# Reading a Nanobody Interface, One Mutation at a Time

The target is an iron-containing redox enzyme family protein from Sessilibacter corallicola.

Target sequence: MAETAFIDELNVLVKNRWESIYKGAFFTYIGENQMDKDLYASFMYELYHYTRHNSINQAVAANATSPEDRGLLKFAYKHALEELGHENMVLADLKRVGVDPDVVVESLPLPPTNALTAFIYQTALNQGAKARLGYSFWAEDCYGYIDGLLTKIRTDLQLVDKDMSFFVAHSTIDEKHSEEVEEAIAGFVHTKEEMQAVAQVADTTLYLTGKLLDESLSRYLSGWSPKYLSSVDKAA

Starting nanobody, the first parent sequence, numbered sequentially along the chain: EVQLQASGGGLVQAGGSLRLSCAASRSIPDLVQTGWYRQAPGKQRELVASITRSGKTNYPDSVKGRFAISRDNAENTVYLQMNSLKPEDTAVYYCNTITFPFRSFWGQGTQVTVSS

Structure prediction before any mutation:
């Protein structure tokens, strides 16, 4: 009963945060304008930069988790392994639109992206895998909130599913992973303090994800472009 | 909630024309854009045409110059005029609408078959 009520509370919190994100600069802009490759690349750079940390910050969370919480540790190790290398799908998707992936790897993240990764690492280090479940809660179940964004990307850039491998992979496995996250929350998040930590992590990480989208738009509007592969580079 | 009804498909000879319709169940006050997609057997669903709220259009090269998308706001309907049809245009055609706050709605598919 308390666990069911907490999951419902988390769902409301995530919904309300998404409603706030949709009113932000990024979604306002793409509601009035077609997306081009430069804007797509701008936010995909940041997606690469925060997702490349997901396996490692999950492992850090496992390290800071009580050995008595064996089921939670098994969850954390399993998800750390499964997340390893997912950022390479982001690089492949950027390459499909002609962006040089080596330049993406060498780039620096924007301030909100740095803040997001720093917050997840400090959460993992200081509070372990319980609190980190707040990040997993929305991240493993976000497809319903981003479906319109994905359709807009497909439409404006004339992409098909094989060009969007990161998002397609997430949409095919999200239901299973989302159930595993909800089960871990129900099994291991019990005290009021633990529930508040999970909720705060969910809200903060999603808030910062919205901010990195808005900042990626600001970068684009200032005249930024990614480095595109030349004809010689594509042939190699 | 917006419901989309796609219609106008059928069998046509190569070189012929068809007009597809995508009717919305009500006016869409926060429309972002509407598009037509197609999927042939064994192929991925691909964009055929899109039109934004402001009327800006987008077409892939494979149909540019042959297909035209248009919107009738009074009828809550988006049309796809398909001219100079080829056997490779044979597919199930789907319409889609994106509304603010970025929800995506799909109509049922309508079969277009172009005989040689």
């Amino acid at each position: 009963m308390a666990e069911t009520a907490f999951i419902d509370e988390l769902n409301v919190l995530v919904k309300n945060r998404w409603e706030s994100i949709y009113k932000g600069a990024f979604f306002t802009y793409i509601g009035e304008n077609q997306m081009d490759k430069d804007l797509y690349a701008s936010f995909m750079y940041e997606l690469y930069h925060y997702t490349r940390h997901n396996s490692i910050n999950q492992a850090v969370a496992a390290n800071a988790t009580s050995p008595e919480d064996r089921g939670l540790l098994k969850f954390a190790y399993k998800h750390a392994l499964e997340e390893l290398g997912h950022e390479n799908m982001v690089l492949a998707d950027l390459k499909r639109v002609g962006v040089d992936p080596d330049v993406v790897v060498e780039s620096l993240p924007l301030p909100p992206t740095n803040a997001l990764t720093a917050f997840i690492y400090q959460t993992a280090l200081n509070q372990g895998a319980k609190a980190r479940l707040g990040y997993s809660f929305w991240a493993e179940d976000c497809y319903g909130y981003i479906d319109g964004l994905l359709t807009k990307i497909r439409t404006d850039l004339q992409l098909v599913d094989k060009d969007m491998s990161f998002f397609v992979a997430h949409s095919t496995i999200d239901e299973k992973h989302s159930e595993e996250v909800e089960e871990a929350i129900a099994g291991f998040v019990h005290t009021k303090e633990e529930m508040q930590a999970v909720a705060q992590v969910a809200d903060t990480t999603l808030y910062l994800t919205g901010k990195l989208l808005d900042e990626s738009l600001s970068r684009y509007l200032s005249g930024w472009s990614p480095k595109y592969l030349s004809s010689v580079d594509k042939a190699a | 909630e917006v419901q989309l009804q796609a219609s106008g498909g059928g069998l046509v000879q190569a070189g012929g024309s068809l007009r597809l319709s995508c009717a919305a169940s009500r006016s869409i006050p926060d429309l972002v854009q509407t598009g037509w997609y197609r999927q042939a057997p064994g192929k991925q669903r691909e964009l055929v045409a899109s039109i934004t709220r402001s009327g800006k259009t987008n077409y892939p090269d494979s149909v540019k110059g042959r297909f035209a998308i248009s919107r009738d706001n009074a009828e809550n309907t988006v049309y796809l005029q398909m001219n100079s049809l080829k056997p490779e245009d044979t597919a199930v055609y789907y319409c889609n609408t994106i509304t603010f706050p970025f929800r995506s709605f799909w109509g049922q598919g309508t079969q277009v078959t172009v005989s040689s």

Every structure and every binding outcome below is computed, not measured in a laboratory.

## CDR1 and CDR2 around Gln34 and Thr155

Q: Binder Asn58, in CDR2, uses its side chain to hydrogen-bond to the backbone of target Thr155 and to target Gln158, which it also packs against. What does Asn58Glu do?

A: The design is a far poorer predicted binder, so Asn58 stays. Glu58 keeps a hydrogen bond to target Gln158 but loses the one to the Thr155 backbone. A likely reason is its negative charge, which finds no positive partner among these contacts.

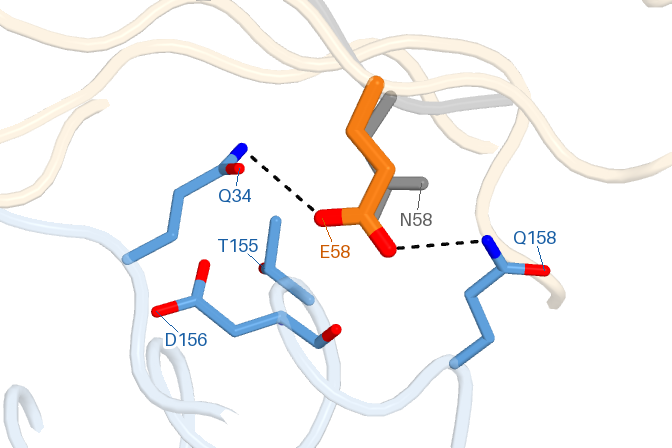
Close-up of Asn58Glu, with the old side chain in gray, the new one in orange and target residues Gln34, Thr155, Asp156 and Gln158 in blue. Throughout, dashed lines are the polar contacts of just the one model drawn; the description keeps to bonds found in a majority of the models.

Q: Binder Val32, in CDR1, packs against target Gly31. What follows from Val32Thr, a swap for a side chain of similar size that carries a hydroxyl?

A: Predicted affinity falls sharply, and the parent sequence keeps Val32. Thr32 still packs against target Gly31, and binder Gln33 gains packing on target Thr155. Elsewhere, binder Lys56 loses its packing on target Gln34, and binder Phe100 its packing on target Tyr22. These small shifts do not explain so large a drop.

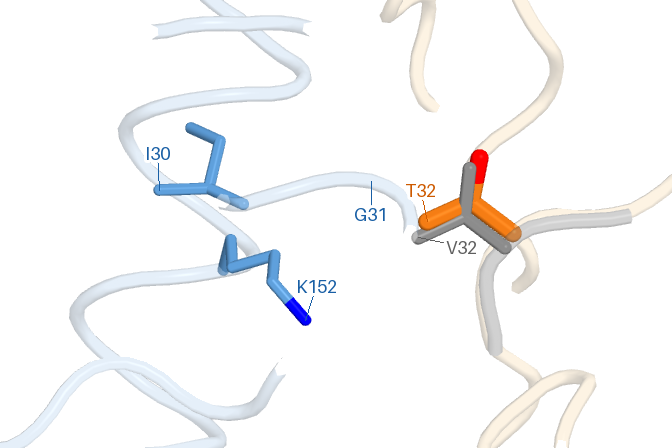
Close-up of Val32Thr, with target residues Ile30, Gly31 and Lys152.

Q: Four mutations now arrive together: Val32His + Ser50Tyr + Pro101Tyr + Phe102Asn. In the parent sequence, Val32 packs on target Gly31, Ser50 (CDR2) only comes near target Thr155, and Pro101 (CDR3) rests on target Tyr22. Phe102, also in CDR3, packs on target Phe27, Ile30, Gly31 and Gly148, and its backbone pairs with that of Gly148. How does the combination fare?

A: It comes out behind in the prediction, and none of the four is kept. The binder shifts on the target. His32 still packs on Gly31, Tyr50 hydrogen-bonds to target Lys152, and Tyr101 reaches target Glu19 and Tyr22. Asn102 gains hydrogen bonds to the backbones of target Tyr145 and Leu149, but loses contact with Ile30 and Gly31. Giving up the large nonpolar ring of Phe102 may contribute, though the blame cannot be divided among the four.

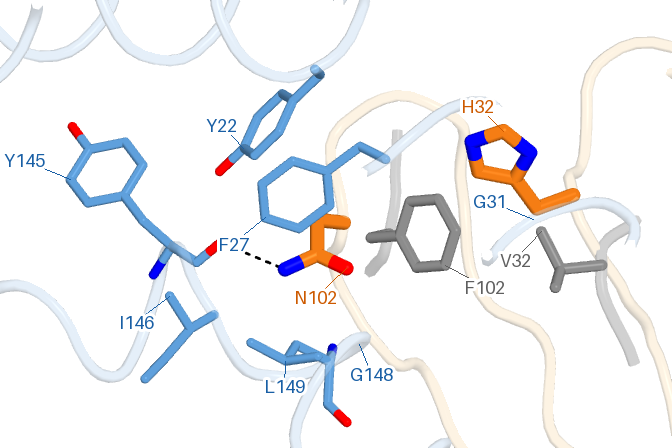
Close-up of Phe102Asn and Val32His, with target residues including Tyr22, Phe27, Gly31, Tyr145 and Gly148.

Q: Binder Gln33, in CDR1, hydrogen-bonds through its side chain to target Lys152 and Asp156, one basic residue and one acidic. What happens with Gln33Arg?

A: The calculation strongly disfavors it, and Gln33 remains. The model does not settle on a reliable placement, so no new contacts can be read. One plausible cause is charge: arginine would bring a positive group toward positively charged Lys152, where neutral glutamine is compatible with both neighbors.

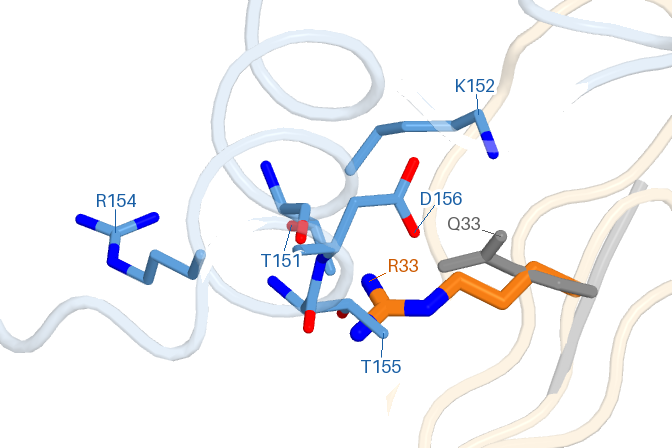
Close-up of Gln33Arg laid onto the earlier design's pose, with target residues Thr151, Lys152, Arg154, Thr155 and Asp156.

Q: Binder Lys56, in CDR2, packs on target Gln34. What is the effect of Lys56Leu, which removes a charge and shortens the side chain?

A: This design is a better predicted binder, and Leu56 joins the parent sequence. Yet Leu56 sits only at the margin of target Gln34, with less contact than the lysine had. The listed contacts therefore do not account for the gain.

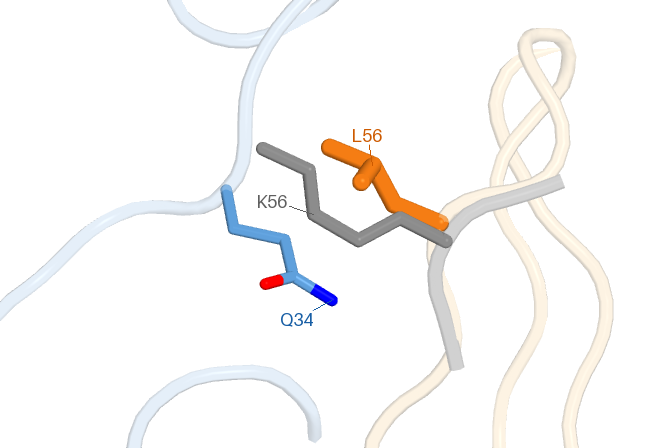
Close-up of Lys56Leu, with target residue Gln34.

## CDR2 and CDR3 together

Q: With Leu56 in place, consider Ser50Glu + Tyr59Gly + Phe100Tyr + Ser104Ala. Ser50 lies near target Thr155, while the backbone of Tyr59 (CDR2) hydrogen-bonds to target Gln158. Phe100 (CDR3) skims target Tyr22, Phe27 and Gly31. Ser104, also in CDR3, packs on target Asp147 and hydrogen-bonds to target Thr151. What does the set do?

A: It is expected to reduce affinity greatly, and the parent sequence does not change. Glu50 gains a hydrogen bond to Thr155 but lies close to target Asp156, which is also negative. Gly59 loses its backbone hydrogen bond, Tyr100 stays near Gly31 alone, and Ala104 keeps Asp147 but not the bond to Thr151. The repulsion between Glu50 and Asp156 is one possible cost, but this design cannot separate it from the other changes.

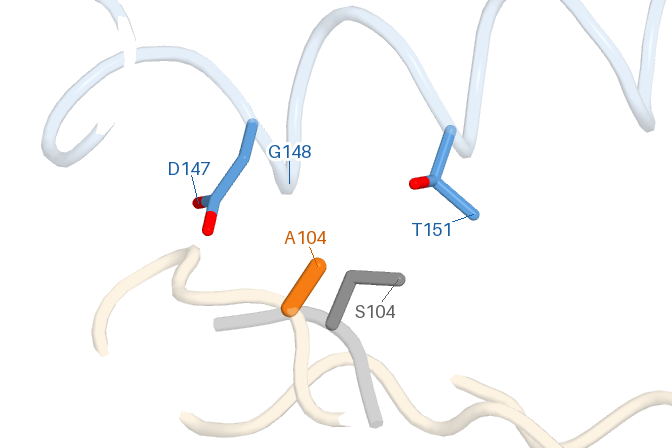
Close-up of Ser104Ala, with target residues Asp147, Gly148 and Thr151.

Q: The next design makes Ser50Gly + Thr52Asn + Phe102Leu + Arg103Pro. Ser50 and Thr52, in CDR2, lie near target Thr155 and Gln34 respectively. Phe102 packs on Phe27, Ile30, Gly31 and Gly148 of the target, and Arg103 (CDR3) passes near target Gly144 and Gly148. Does the interface hold?

A: In the prediction it falls far behind, and all four mutations are dropped. No dependable placement emerges for any of the new residues. Leucine is nonpolar like phenylalanine but smaller and without a ring, which may weaken the contact at 102; the other three changes could matter as much.

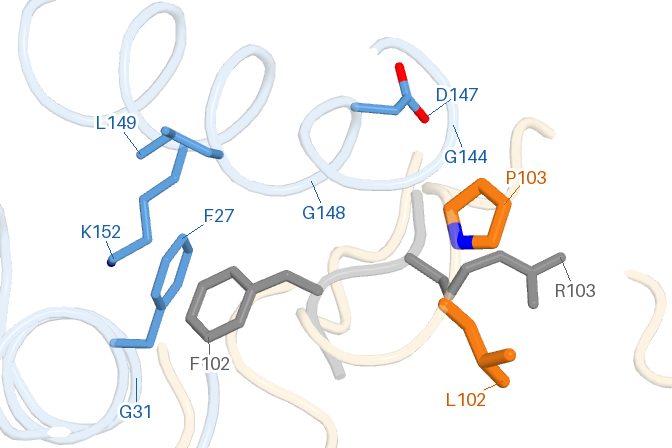
Close-up of Phe102Leu and Arg103Pro laid onto the earlier design's pose, with target residues including Phe27, Gly31, Gly144, Asp147 and Gly148.

## From CDR1 to the CDR3 tip

Q: Val32Thr returns, this time in a parent sequence that carries Leu56. Val32 still packs on target Gly31. Does the new background alter the answer?

A: No: the design is again far poorer in predicted binding, and Val32 is retained. Thr32 packs on Gly31 as valine did, and Leu56 even gains packing on target Gln34. The contacts again leave the size of the loss unexplained.

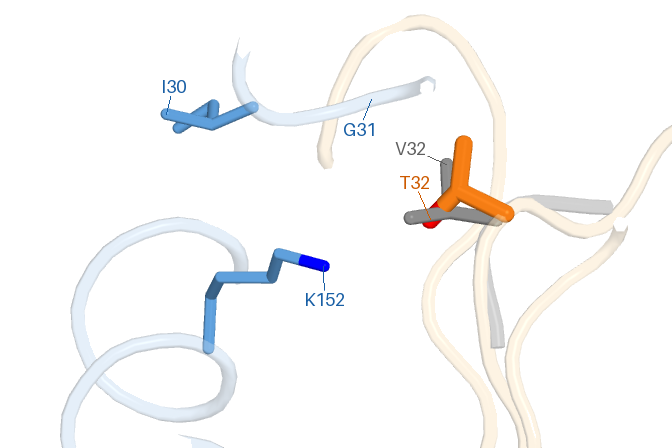
Close-up of Val32Thr in the later parent sequence, with target residues Ile30, Gly31 and Lys152.

Q: Phe102 sits among target Phe27, Ile30, Gly31 and Gly148, with its backbone paired to that of Gly148. What does the larger aromatic side chain of Phe102Trp do?

A: Predicted affinity rises, and Trp102 enters the parent sequence beside Leu56. Every earlier contact is kept, including the backbone pairing, while target Tyr22 and Lys152 are added. The wider aromatic surface probably helps by covering more of the target.

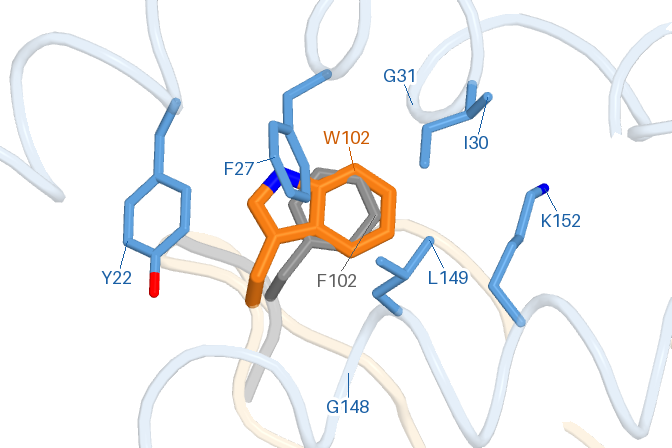
Close-up of Phe102Trp, with target residues including Tyr22, Phe27, Ile30, Gly31, Gly148 and Lys152.

Q: Two positions earlier, binder Phe100 packs on target Tyr22. What does Phe100Lys change, trading a ring for a flexible, charged chain?

A: Almost nothing: the prediction places it level with the parent sequence, which keeps Phe100. Lys100 makes no lasting contact with the target. The packing on Tyr22 therefore seems to contribute little here, perhaps because Trp102 already covers that residue.

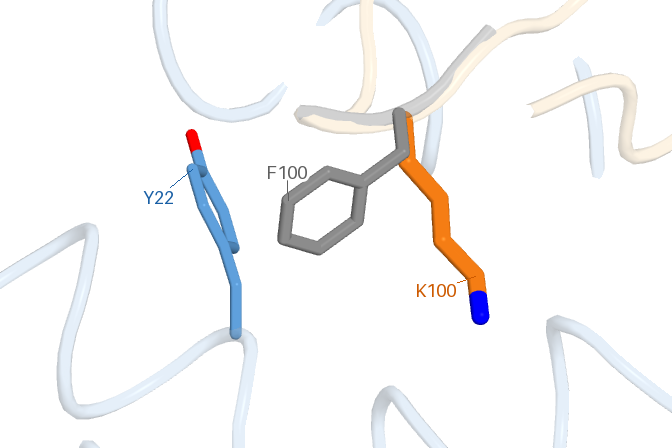
Close-up of Phe100Lys, with target residue Tyr22.

## CDR2 and its neighbors

Q: Binder Arg53, in CDR2, has no lasting contact with the target. Does Arg53Lys matter?

A: The calculation favors neither version, and Arg53 stays. Lys53 also lacks a lasting contact, although nearby Asn58 loses its packing on target Gln158. Since the positive charge is preserved and points to no partner, a neutral result is unsurprising.

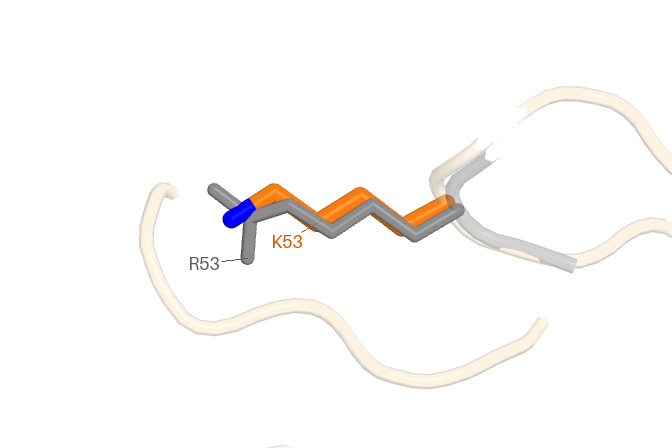
Close-up of Arg53Lys, with no target residue close enough to be drawn.

Q: Now take Ile28Leu + Val32Arg + Asn58Ile + Pro101Asn. Ile28 (CDR1) has no lasting target contact, Val32 packs on target Gly31, and Pro101 packs on target Tyr22. Asn58 hydrogen-bonds to the backbones of target Thr155 and Asp156 and to the Gln158 side chain. What is the joint effect?

A: The design comes out ahead, and all four mutations are carried forward. Leu28 remains without a lasting contact, and Arg32 and Asn101 only graze their old neighbors. Ile58 gives up its hydrogen bonds and packs on target Gln34 instead. Binder Arg103 gains a hydrogen bond to the backbone of target Gly144, while Gln33 loses its bond to Lys152 and the Tyr59 backbone its bond to Gln158. Nonpolar packing by Ile58 may help, but no single mutation can claim the gain.

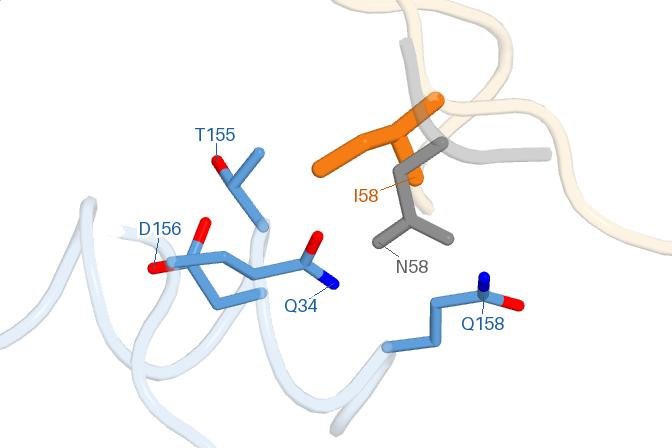
Close-up of Asn58Ile, with target residues Gln34, Thr155, Asp156 and Gln158.

## The CDR3 tip and the Asp147 helix

Q: Trp102 now packs on target Tyr22, Phe27, Ile30, Gly31, Gly148 and Lys152. Can another aromatic residue replace it, as in Trp102Tyr?

A: The prediction says no, by a large margin, and Trp102 is kept. The model gives no trustworthy position for Tyr102. Tyrosine is smaller than tryptophan and places a polar hydroxyl on its ring, which may suit this mostly nonpolar contact poorly.

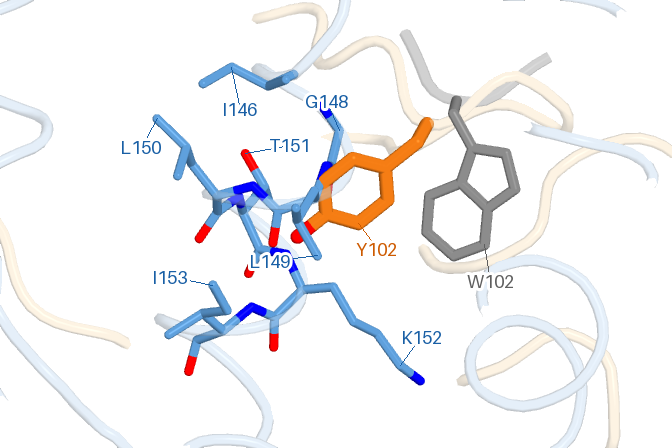
Close-up of Trp102Tyr laid onto the earlier design's pose, with target residues including Gly148, Leu149, Thr151 and Lys152.

Q: Ser104 packs on target Asp147, to which its backbone also hydrogen-bonds, and its side chain hydrogen-bonds to target Thr151. What becomes of this under Ser104Val?

A: The design is a poorer predicted binder, so the serine remains. Val104 still packs on Asp147, but both hydrogen bonds vanish. So do those from binder Tyr37 to target Thr155 and from binder Arg103 to the Gly144 backbone. Valine's side chain cannot form hydrogen bonds, which plausibly explains at least the loss at Thr151.

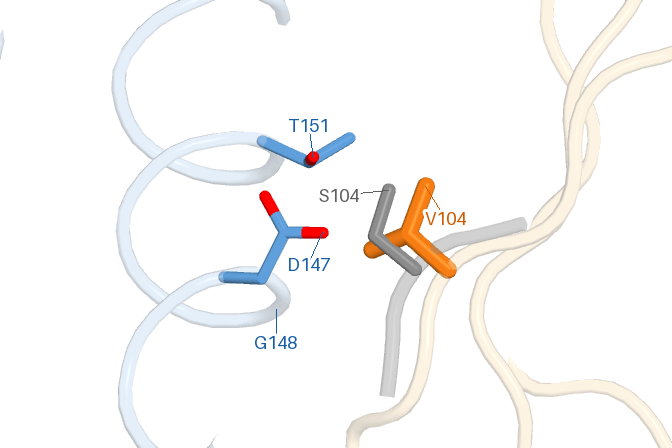
Close-up of Ser104Val, with target residues Asp147, Gly148 and Thr151.

Q: Asn101, in CDR3, only skirts target Tyr22. What does Asn101Thr do?

A: Predicted affinity holds steady, and Asn101 stays. Thr101 skirts Tyr22 in the same way, while binder Arg32 gains packing on target Gly31. One small polar residue replaces another where contact is slight, so little change is expected.

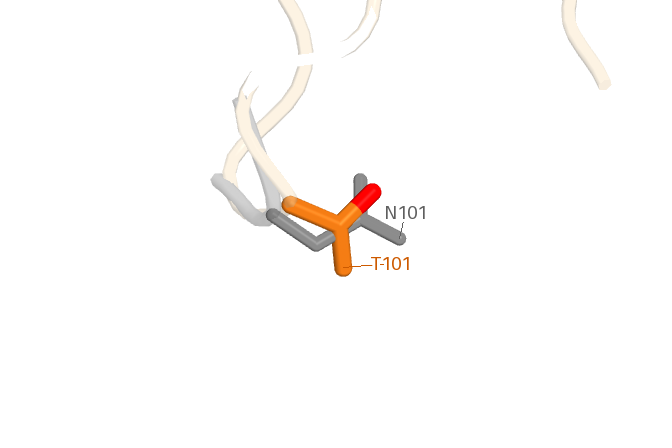
Close-up of Asn101Thr, with no target residue close enough to be drawn.

## CDR2 and the base of CDR3

Q: Leu56 lies at the edge of target Gln34. What happens when Leu56Arg restores a long, positive side chain?

A: The two versions are predicted to bind about equally, and Leu56 is retained. Arg56 packs on Gln34 but comes close to target Lys152, also positive, and binder Ile98 gains packing on target Gly148. The added contact and the like charges may roughly offset each other.

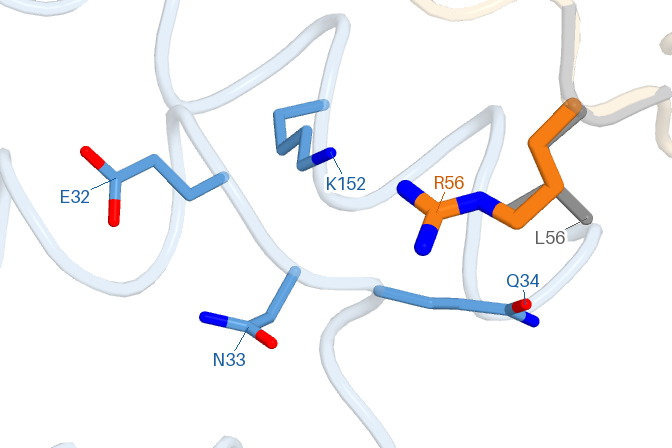
Close-up of Leu56Arg, with target residues Glu32, Asn33, Gln34 and Lys152.

Q: Last comes Leu56Gly + Tyr59Asn + Asn96Leu + Ser104Arg. Leu56 and Tyr59 sit at the margins of target Gln34 and Gln158, and Asn96 (CDR3) lies near target Thr151. Ser104 holds Asp147 and Thr151 as before. How does this design compare?

A: It is expected to reduce affinity severely, and the parent sequence stands. Gly56 loses lasting contact, Asn59 stays marginal and Leu96 packs on Thr151. Arg104 forms a salt bridge with Asp147 but sits near target Arg154, another positive charge. Binder Gln44 also loses its packing on target Val160 and its bond to the Lys162 backbone. Crowding by the bulky arginine is a possible cause, though the four changes cannot be separated.

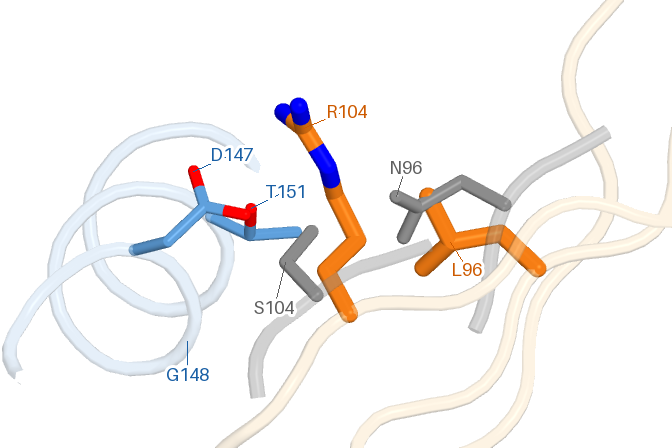
Close-up of Ser104Arg and Asn96Leu, with target residues Asp147, Gly148 and Thr151.

The best design overall carries Ile28Leu + Val32Arg + Lys56Leu + Asn58Ile + Pro101Asn + Phe102Trp, and is predicted to bind far better than the starting nanobody.

Final sequence: EVQLQASGGGLVQAGGSLRLSCAASRSLPDLRQTGWYRQAPGKQRELVASITRSGLTIYPDSVKGRFAISRDNAENTVYLQMNSLKPEDTAVYYCNTITFNWRSFWGQGTQVTVSS

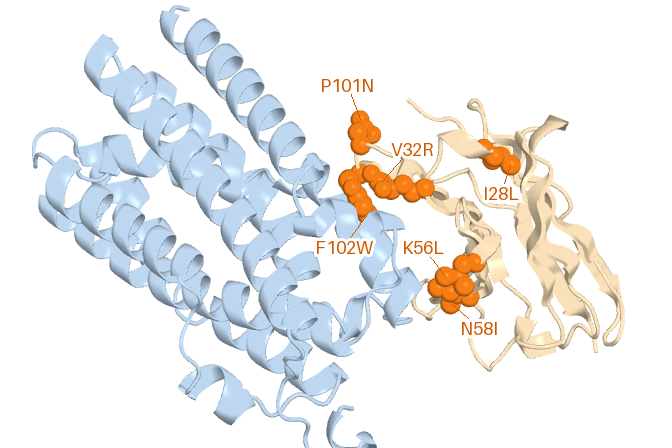
The whole final complex, with the target in pale blue, the binder in pale orange and the side chains that differ from the start as orange spheres.

## What this target wants from a binder

The predictions favor a large, mostly nonpolar aromatic residue at binder position 102, set among target Tyr22, Phe27, Ile30, Gly31, Gly148 and Lys152. Tryptophan improves on phenylalanine and tyrosine fails in its place, both as single mutations; leucine and asparagine appear only in losing combinations.

Position 104 favors serine, small and able to hydrogen-bond, beside target Asp147 and Thr151. Valine alone is poorer, while alanine and arginine fall behind only in company. Position 33 favors neutral, polar glutamine near target Lys152, Thr155 and Asp156, and arginine is best avoided there.

In CDR2, position 58 disfavors glutamate but accepts isoleucine within a successful combination. Leucine at 56 improves on the original lysine, though arginine later matches it. At 32, threonine loses twice, while arginine is tolerated in that same combination, for reasons the contacts leave open.

Positions 53, 100 and 101 look forgiving in the single mutations tried. Framework residues Tyr37, Gln44 and Leu47 also touch the target, but they are never mutated, so their importance remains untested even in the prediction.